# Fitting an antibody to a helical face of the BAZ1A bromodomain

The starting design is an antibody Fv that lies across a mostly helical face of its target, the bromodomain of BAZ1A (UniProt Q9NRL2). All structures and binding effects described here are computed predictions, not measurements.

Target: GGVHELSAFEQLVVELVRHDDSWPFLKLVSKIQVPDYYDIIKKPIALNIIREKVNKCEYKLASEFIDDIELMFSNCFEYNPRNTSEAKAGTRLQAFFHIQAQKL

Starting design: VH: QVQLQESGPGLVKPSQTLSLTCTVSGGSIDSGYGWHWIRQHPGKGLEWIGSIYYSGRTDYNPSLKSLVTISADTSKNQFSLKLSSVTAADTAVYYCARGPYTSDHYYMDVWGQGTTVTVSS VL: DIQMTQSPSSVSASVGDRVTITCKASQSISSYVAWYQQKPGKAPEPLIYSASYLYSGVPSRFSGSGSGTDFTLTISSLQPEDFATYYCQQANSFPLTFGQGTKLEIK

Predicted complex (target, then binder):
């Protein structure tokens, strides 16, 4: 997309990072701390990676950017039972994202 | 963007298996979404049949019990519905749909155009 | 199963009218309600998610409200293209269930 669209992606990622519930999503899950994660989650992604892709202009369409963020949440819900702190944080941050994504 | 298109036979005989396919274009079935089948009976409302998620996990309407199977073929970017032992009550327009994957709430943000299935001798 | 009951079943209205459609859940569903518009021979189209949030591209004359068990869809000034059937959907728990529909007809 254009410069305007890239600025919107960057602004949205910054808002997600600043949100109190971003803590499970800032960086990729550690294989040392969570050895089975990468056996279950085949397409890992995190906010730092998404932000880097925005900075490198790797998103050509808003839908590609949205799909990466949705994948990030879906991985959380797939790996974590619904009563965990991670899943609850994911639910709240995803709801915030859906509101913010209306601006795109 | 993402578009969904149902395909399959329009006429099925009672007791046979109804088999439908939804082809996804402008996006990937491996994207972190839920993929749903919904049907609409003649002159009536909508009924959720079941869902398959990007991970392969499924959820089915208990009213269809063990009669329904939903599967995905990522190499063809498709997901499919099989409904066994059909009766005239299964006559409906069948829709595929997509929505965000969550742990506890599901909306459909993209719908296919629908395909009419008639169950008749 | 959570039943979703819409009222009215049909409404006859003129272009420019304000129309309110209600949806009542048989138990609390928080704000987990979606609304869809369906024109004859067409698939449903999403209007609203989470009771009150409009999907991108949906005209601002549409609005939604409610929480718990009672939800409304309001069209503030009907346009000719708004004559359709409207469905609510609870998204709170499986099986996902829809209201029986409200048909909005031209007077």
């Amino acid at each position: 997309g254009g410069v305007h669209e890239l600025s919107a992606f960057e602004q949205l990622v910054v808002e997600l990072v600043r949100h109190d519930d971003s803590w499970p999503f800032l960086k990729l899950v550690s294989k040392i701390q969570v050895p089975d994660y990468y056996d279950i989650i085949k397409k890992p992604i995190a906010l730092n990676i998404i932000r880097e892709k925005v900075n490198k202009c790797e998103y050509k369409l808003a839908s590609e950017f949205i799909d990466d963020i949705e994948l990030m949440f879906s991985n959380c819900f797939e790996y974590n039972p619904r009563n965990t702190s991670e899943a609850k944080a994911g639910t709240r941050l995803q709801a915030f994202f859906h509101i913010q994504a209306q601006k795109l | 963007q993402v578009q969904l298109q149902e395909s399959g036979p329009g006429l099925v005989k009672p007791s046979q298996t109804l088999s439908l396919t939804c082809t996804v274009s402008g996006g990937s079935i491996d994207s972190g979404y839920g993929w749903h089948w919904i049907r609409q009976h003649p002159g009536k409302g909508l009924e959720w049949i079941g869902s398959i998620y990007y991970s392969g996990r499924t959820d089915y309407n208990p009213s269809l019990k063990s009669l329904v199977t939903i599967s995905a073929d990522t190499s063809k970017n498709q997901f499919s519905l099989k409904l066994s032992s059909v009766t005239a009550a299964d006559t409906a327009v069948y829709y595929c749909a997509r929505g965000p994957y969550t742990s506890d709430h599901y909306y459909m943000d993209v719908w296919g155009q629908g395909t009419t299935v008639t169950v008749s001798s | 199963d959570i039943q979703m009951t819409q009222s009215p079943s049909s409404v006859s209205a003129s272009v420019g009218d304000r129309v309110t459609i209600t949806c009542k859940a048989s138990q609390s569903i928080s704000s987990y309600v979606a609304w869809y518009q369906q024109k004859p021979g067409k698939a449903p189209e999403p209007l609203i998610y989470s009771a009150s949030y409009l999907y991108s591209g949906v005209p601002s004359r549409f609005s939604g409200s409610g929480s718990g068990t009672d939800f409304t869809l309001t069209i503030s000034s009907l346009q000719p293209e708004d004559f359709a059937t409207y469905y609510c959907q609870q998204a709170n728990s499986f099986p996902l269930t829809f209201g029986q529909g409200t048909k909005l007809e031209i007077k």

HC and LC mark the antibody's heavy and light chains, and numbering runs sequentially along each chain. In CDR-H1 and CDR-H2, HC G32, Y33, Y54 and S55 follow the target helix from D67 to E78. In CDR-H3, HC P100, Y101 and S103 reach target S74, F77, E78, R82, Q94 and H98. LC Y49, Y53 and L54 meet target H98, I99 and Q102. Each round mutates the parent, the best design so far.

## CDR-H1, CDR-H3 and their surroundings

Round 1 pairs HC G32V with HC Y101T. The glycine backbone hydrogen-bonds to target S74. The tyrosine rests against that serine, bonds to target E78 and uses its backbone to bond to target Q94. The pair is predicted to be severely damaging, and no reliable binding arrangement emerges. Crowding by valine or loss of the ring could each be responsible.

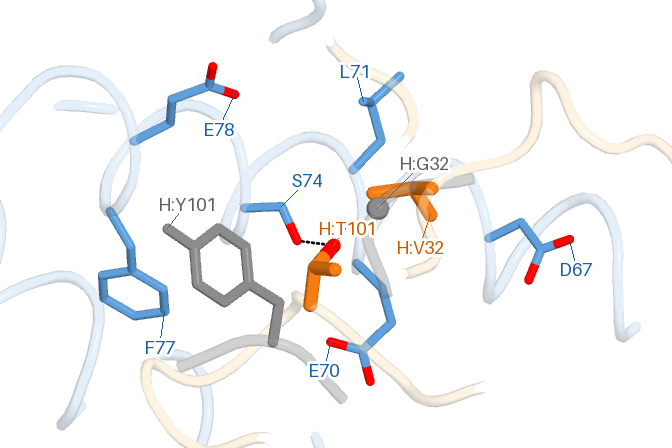
HC Y101T and G32V, with old side chains gray, new ones orange, and target D67, E70, L71, S74, F77 and E78 blue. Each close-up shows one of several predicted models, with close polar atoms joined by dashes; the text follows the consensus of the predictions, so the two can differ.

Round 2 makes HC G34S and HC H105Q. The glycine has no lasting target contact, and the histidine only grazes target T91. The result is a poorer predicted binder. Neither new residue holds on to the target, so the contacts explain little.

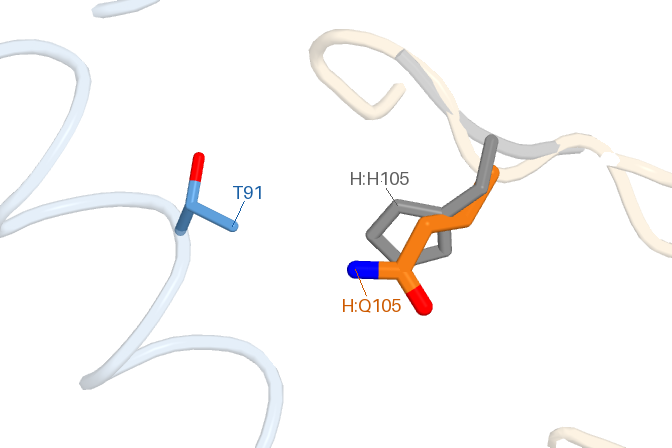
HC H105Q beside target T91.

Round 3 combines HC G34S with LC S50W, at two positions without steady target contacts. The calculation disfavors the combination, although the tryptophan now lies against target A95. HC G34S is common to both this round and the previous one, which makes it a suspect, but it is not tested alone.

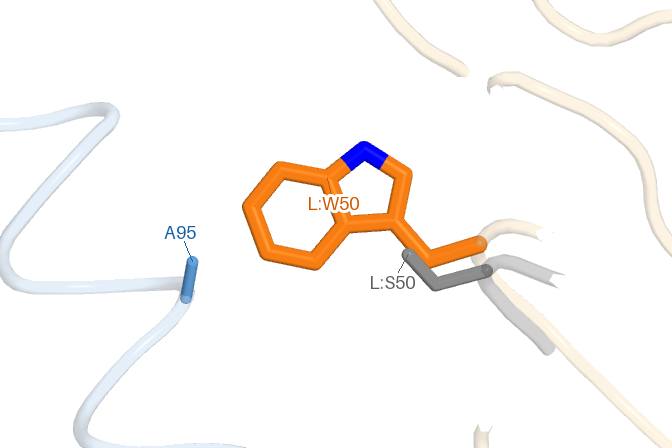
LC S50W with target A95.

Round 4 introduces HC S31Y, G34T and D59S. The serine brushes target D67, while the other two have no steady partner. The set is predicted to be advantageous and becomes the parent. HC Y31 lies against target K43, D67, D68 and L71 and hydrogen-bonds to D68, although HC S103 loses its backbone bond to target R82. HC T34 and S59 stay out of contact. The tyrosine plausibly supplies the gain, since its ring can cover nonpolar surface while its hydroxyl meets a carboxylate, but all three mutations arrive together.

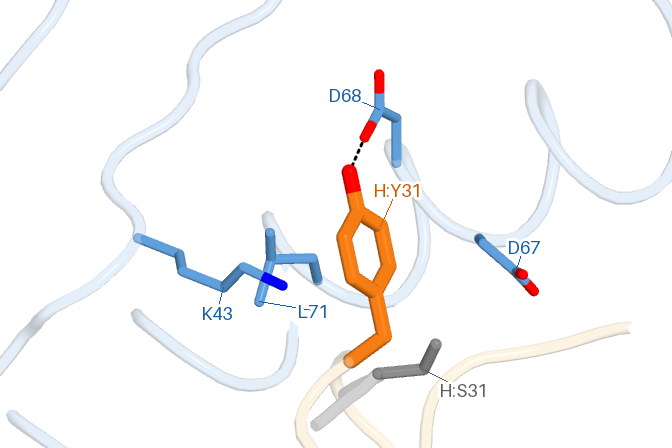
HC S31Y among target K43, D67, D68 and L71.

Round 5 tries the reversion HC S59D with LC S31Y. Neither serine engages the target. The pair is predicted to be tolerated, with no gain, and the parent stays. The replacements also make no steady contact, which suggests that HC position 59 contributed little in round 4.

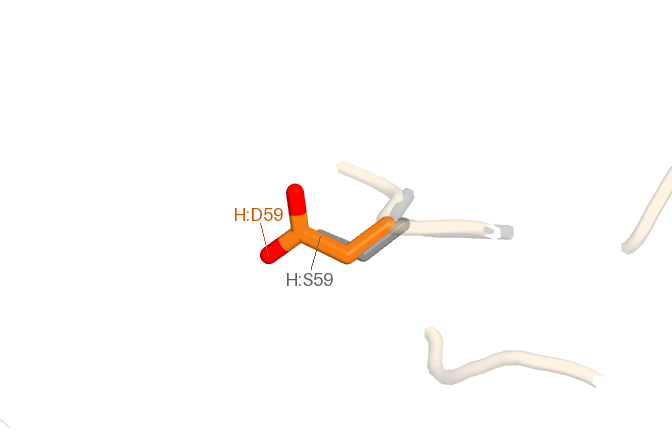
HC S59D, with no target residue near enough to draw.

Round 6 makes HC S59D again, now with HC I29V, and neither original residue has a stable target contact. This design is probably a poorer predicted binder. No contact appears at either site. Because the aspartate was tolerated in round 5, the smaller valine may be the cause, perhaps by supporting CDR-H1 less well.

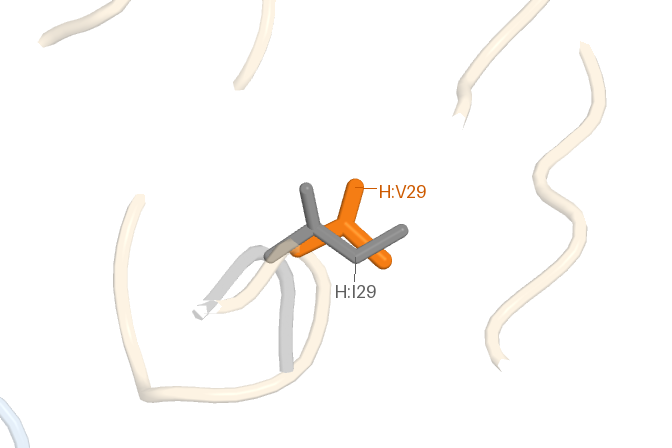
HC I29V, with no target residue in drawing range.

Round 7 joins HC Y101K to LC Y53F. The HC tyrosine covers target S74, F77 and E78 and bonds to target E78 and Q94, while the LC tyrosine leans on target I99. The calculation strongly disfavors the pair and cannot place the antibody with confidence. Replacing a broad ring with a flexible, charged chain seems a likelier cause than removing the LC hydroxyl, though the two are not separated.

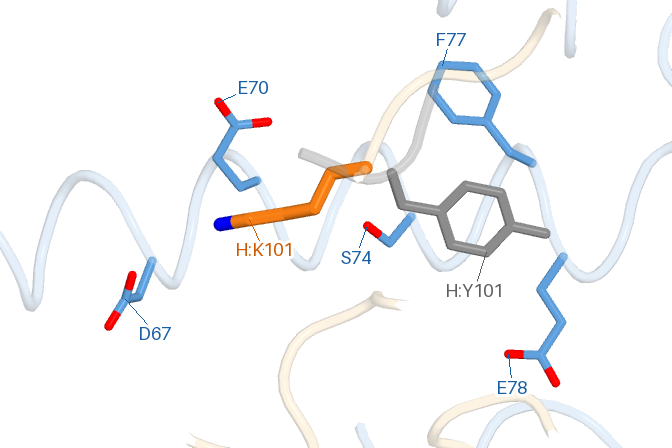
HC Y101K with target D67, E70, S74, F77 and E78.

## Along the target's acidic helix

Round 8 brings HC Y53R and HC S59E into CDR-H2, where neither old residue has a steady target contact. The result is a better predicted binder, and both mutations carry forward. HC R53 just reaches target E78, and HC E59 makes no lasting contact. Attraction between the arginine and the target glutamate is possible, but such a faint contact is a weak explanation.

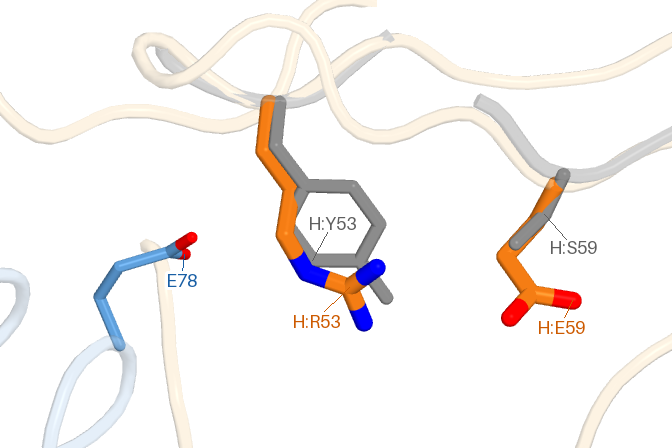
HC Y53R and S59E with target E78.

Round 9 tests HC Y33K alone. The tyrosine lies against target D67 and E70 and hydrogen-bonds to D67. The mutation is predicted to be highly damaging, leaving no dependable model of the complex. Lysine might seem a natural partner for acidic residues, but its charge apparently cannot replace the shape and hydrogen-bond geometry of tyrosine.

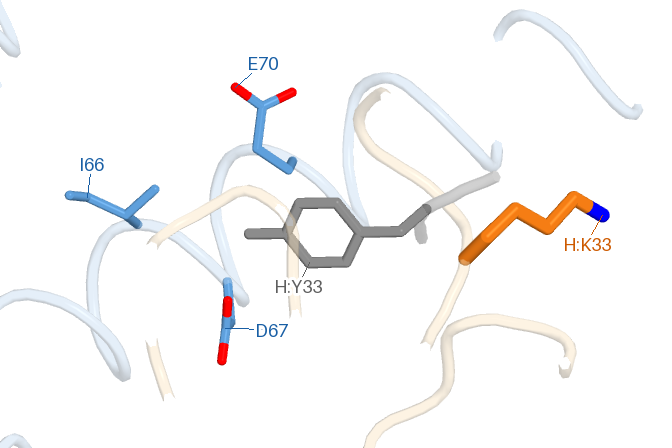
HC Y33K next to target I66, D67 and E70.

Round 10 combines the reversion HC R53Y with LC N92D. The arginine skims target E78, and the asparagine has no steady partner. The calculation is about neutral, so the parent is retained. Neither new residue engages the target. Elsewhere, HC Q1 gains contacts with target L61 and S63, while LC Y49 and Y53 release target H98 and I99. The arginine therefore looks dispensable, leaving the gain in round 8 unexplained.

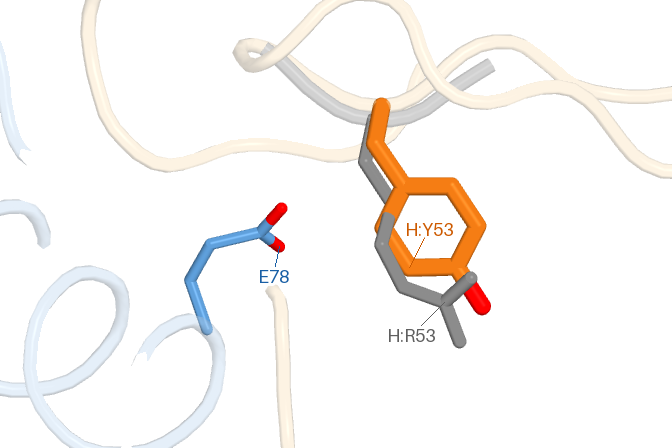
HC R53Y with target E78.

Round 11 makes HC G27H, R53Y and S103T. The glycine has no steady contact, the arginine grazes target E78, and the serine touches target F77 and bonds to target T91. The calculation favors this set, which becomes the parent. HC H27 rests against target D67 and hydrogen-bonds to it, while HC Y53 is out of contact. HC T103 keeps the serine's contacts and recovers the backbone bond to target R82, and the HC Y33 backbone gains a bond to target S74. Either the new histidine contact or a loop steadied by branched threonine could account for the gain.

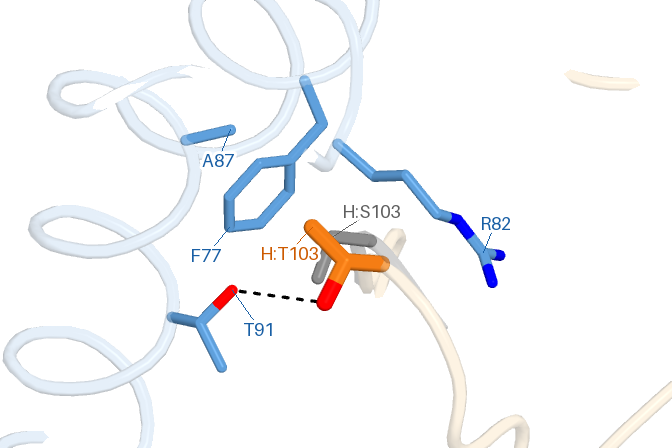
HC S103T among target F77, R82, A87 and T91.

## CDR-L2 and the edge of CDR-H3

Round 12 places LC S50Y at a site with no steady target contact. It is predicted to be tolerated and is not kept. The new ring finds no partner either, and a hydrogen bond that appears between HC Y107 and target H98 brings no evident benefit.

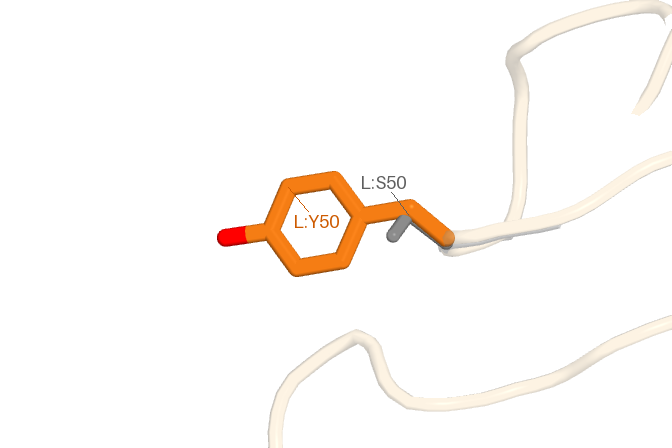
LC S50Y, with no target residue close enough to show.

Round 13 makes only HC H105N, replacing the histidine that lightly touches target T91. The mutation is predicted to be advantageous and enters the parent. The asparagine itself has no stable target contact. However, HC Y101 gains a bond to the backbone of target E78 and HC Y107 settles against target H98, while LC Y49 loses its bond to target Q102. The benefit seems indirect, perhaps because a smaller residue lets CDR-H3 seat better.

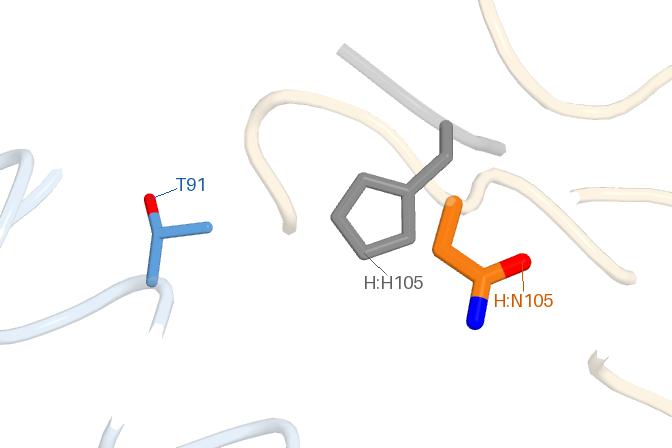
HC H105N beside target T91.

## Across the heavy-chain footprint and the light-chain rim

Round 14 pairs HC H27N with HC G32L. The histidine touches and bonds to target D67, and the glycine sits at the edge of contact with target L71 and S74. This is a much poorer predicted binder, with no trustworthy placement on the target. As in round 1, a bulky residue at HC position 32 may hold the loop off the helix, although both rounds include another mutation.

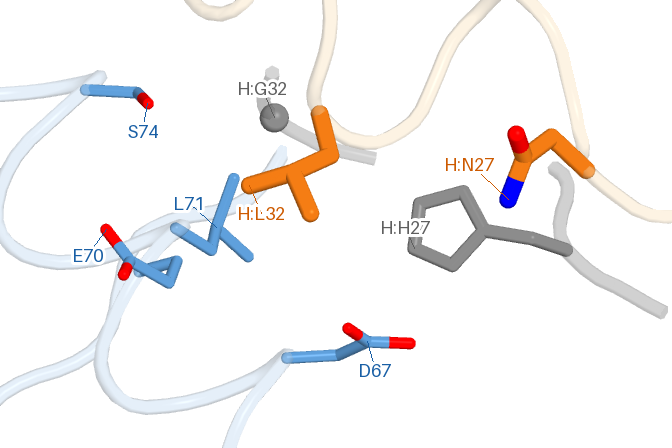
HC G32L and H27N with target D67, E70, L71 and S74.

Round 15 combines HC Y33K, Y101T and T102I. HC Y33 engages target D67, E70 and S74, HC Y101 engages target S74, F77, E78 and Q94, and HC T102 brushes target F77 and Q94. The set is heavily disfavored by the calculation. The lysine scarcely reaches target E70, and the new threonine keeps only target S74. The isoleucine meets target F77 and some contacts form elsewhere, but HC H27 loses target D67 and HC Y54 loses target L71. Given round 9, HC Y33K could suffice for the drop, and losing the second ring probably adds to it.

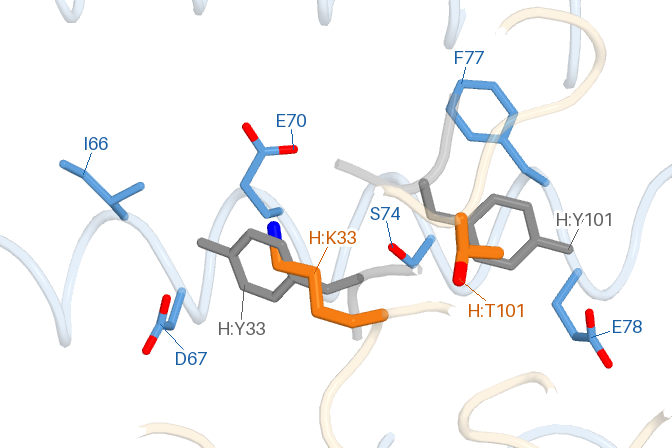
HC Y101T and Y33K with target I66, D67, E70, S74, F77 and E78.

Round 16 repeats LC S50Y on the current parent, where the serine still lacks a steady contact. Predicted binding is essentially unchanged, and the mutation is left behind. Once again, the tyrosine finds nothing on the target to hold.

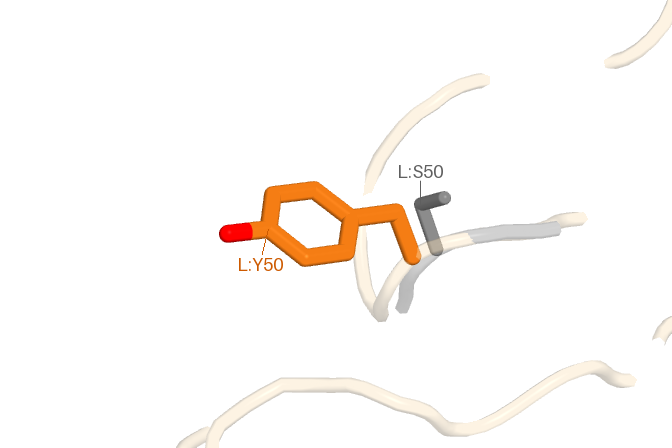
LC S50Y, with no target residue within drawing distance.

Round 17 tries LC Y32H, replacing a tyrosine with no persistent target contact. The swap is predicted to be tolerated but is not adopted. Histidine is equally unengaged, consistent with a position outside the footprint.

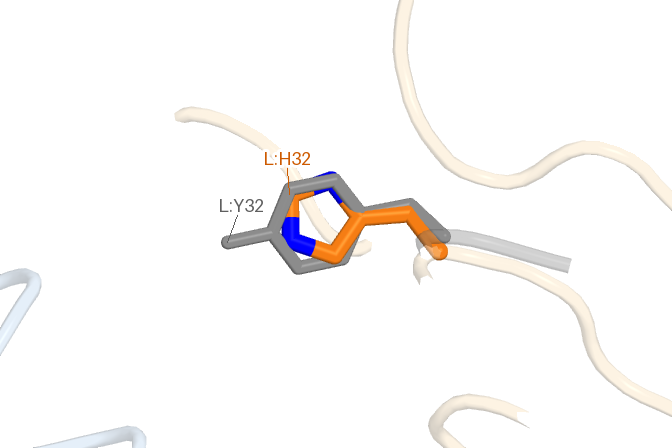
LC Y32H, with no target residue near enough to appear.

Round 18 makes HC H27G, HC T103G and LC S31D. The histidine holds target D67, the threonine meets target F77, R82 and T91, and the serine has no steady partner. Together they are predicted to be very damaging, so the parent stands. HC G27 and LC D31 make no stable contact, and HC G103 keeps only the backbone bond to target R82. Despite a few new contacts elsewhere, HC Y31 loses its bond to target D68, and HC Y33 loses part of its hold on target D67 and its bond to target S74. The glycines probably both remove useful surface and loosen the loops.

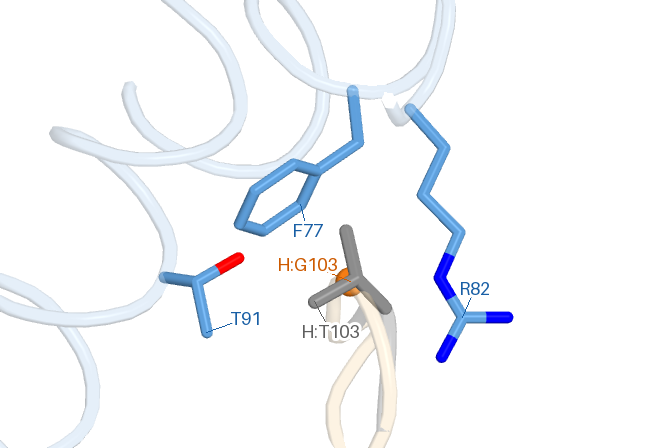
HC T103G with target F77, R82 and T91.

## The interface as a whole

The best design comes from round 13 and is a far better predicted binder than the start, with a confidently modelled interface. It carries HC G27H, S31Y, G34T, D59E, S103T and H105N, and its LC is unchanged.

Final design: VH: QVQLQESGPGLVKPSQTLSLTCTVSGHSIDYGYTWHWIRQHPGKGLEWIGSIYYSGRTEYNPSLKSLVTISADTSKNQFSLKLSSVTAADTAVYYCARGPYTTDNYYMDVWGQGTTVTVSS VL: DIQMTQSPSSVSASVGDRVTITCKASQSISSYVAWYQQKPGKAPEPLIYSASYLYSGVPSRFSGSGSGTDFTLTISSLQPEDFATYYCQQANSFPLTFGQGTKLEIK

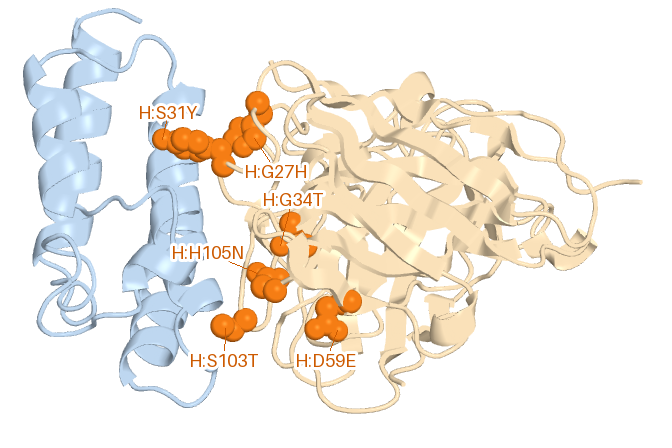
The final complex, with the target pale blue, the binder pale orange and side chains that differ from the start as orange spheres.

Along the target's acidic helix, the predictions favor rings that can also hydrogen-bond: HC H27 and Y33 at target D67, HC Y31 at target D68 and L71, HC Y54 at target N75, and HC Y101 at target F77 and E78. Of these, only HC Y33 is tested alone. Modelled salt bridges flank the rings, from HC D30 to target K43 and from HC R57 to target E78.

In CDR-H3, the favored design has compact polar residues, with threonine at HC 103 against target F77 and T91 and asparagine at HC 105. HC P100 and Y107 join LC Y49, Y53 and L54 in covering target H98, I99 and Q102.

The predictions argue against trading HC Y33 or Y101 for lysine, even beside acidic residues. With less certainty, they also argue against threonine at HC 101, bulk at HC 32, serine at HC 34, and glycine at both HC 27 and 103. Adding rings at LC 31 or 50 brings no predicted gain.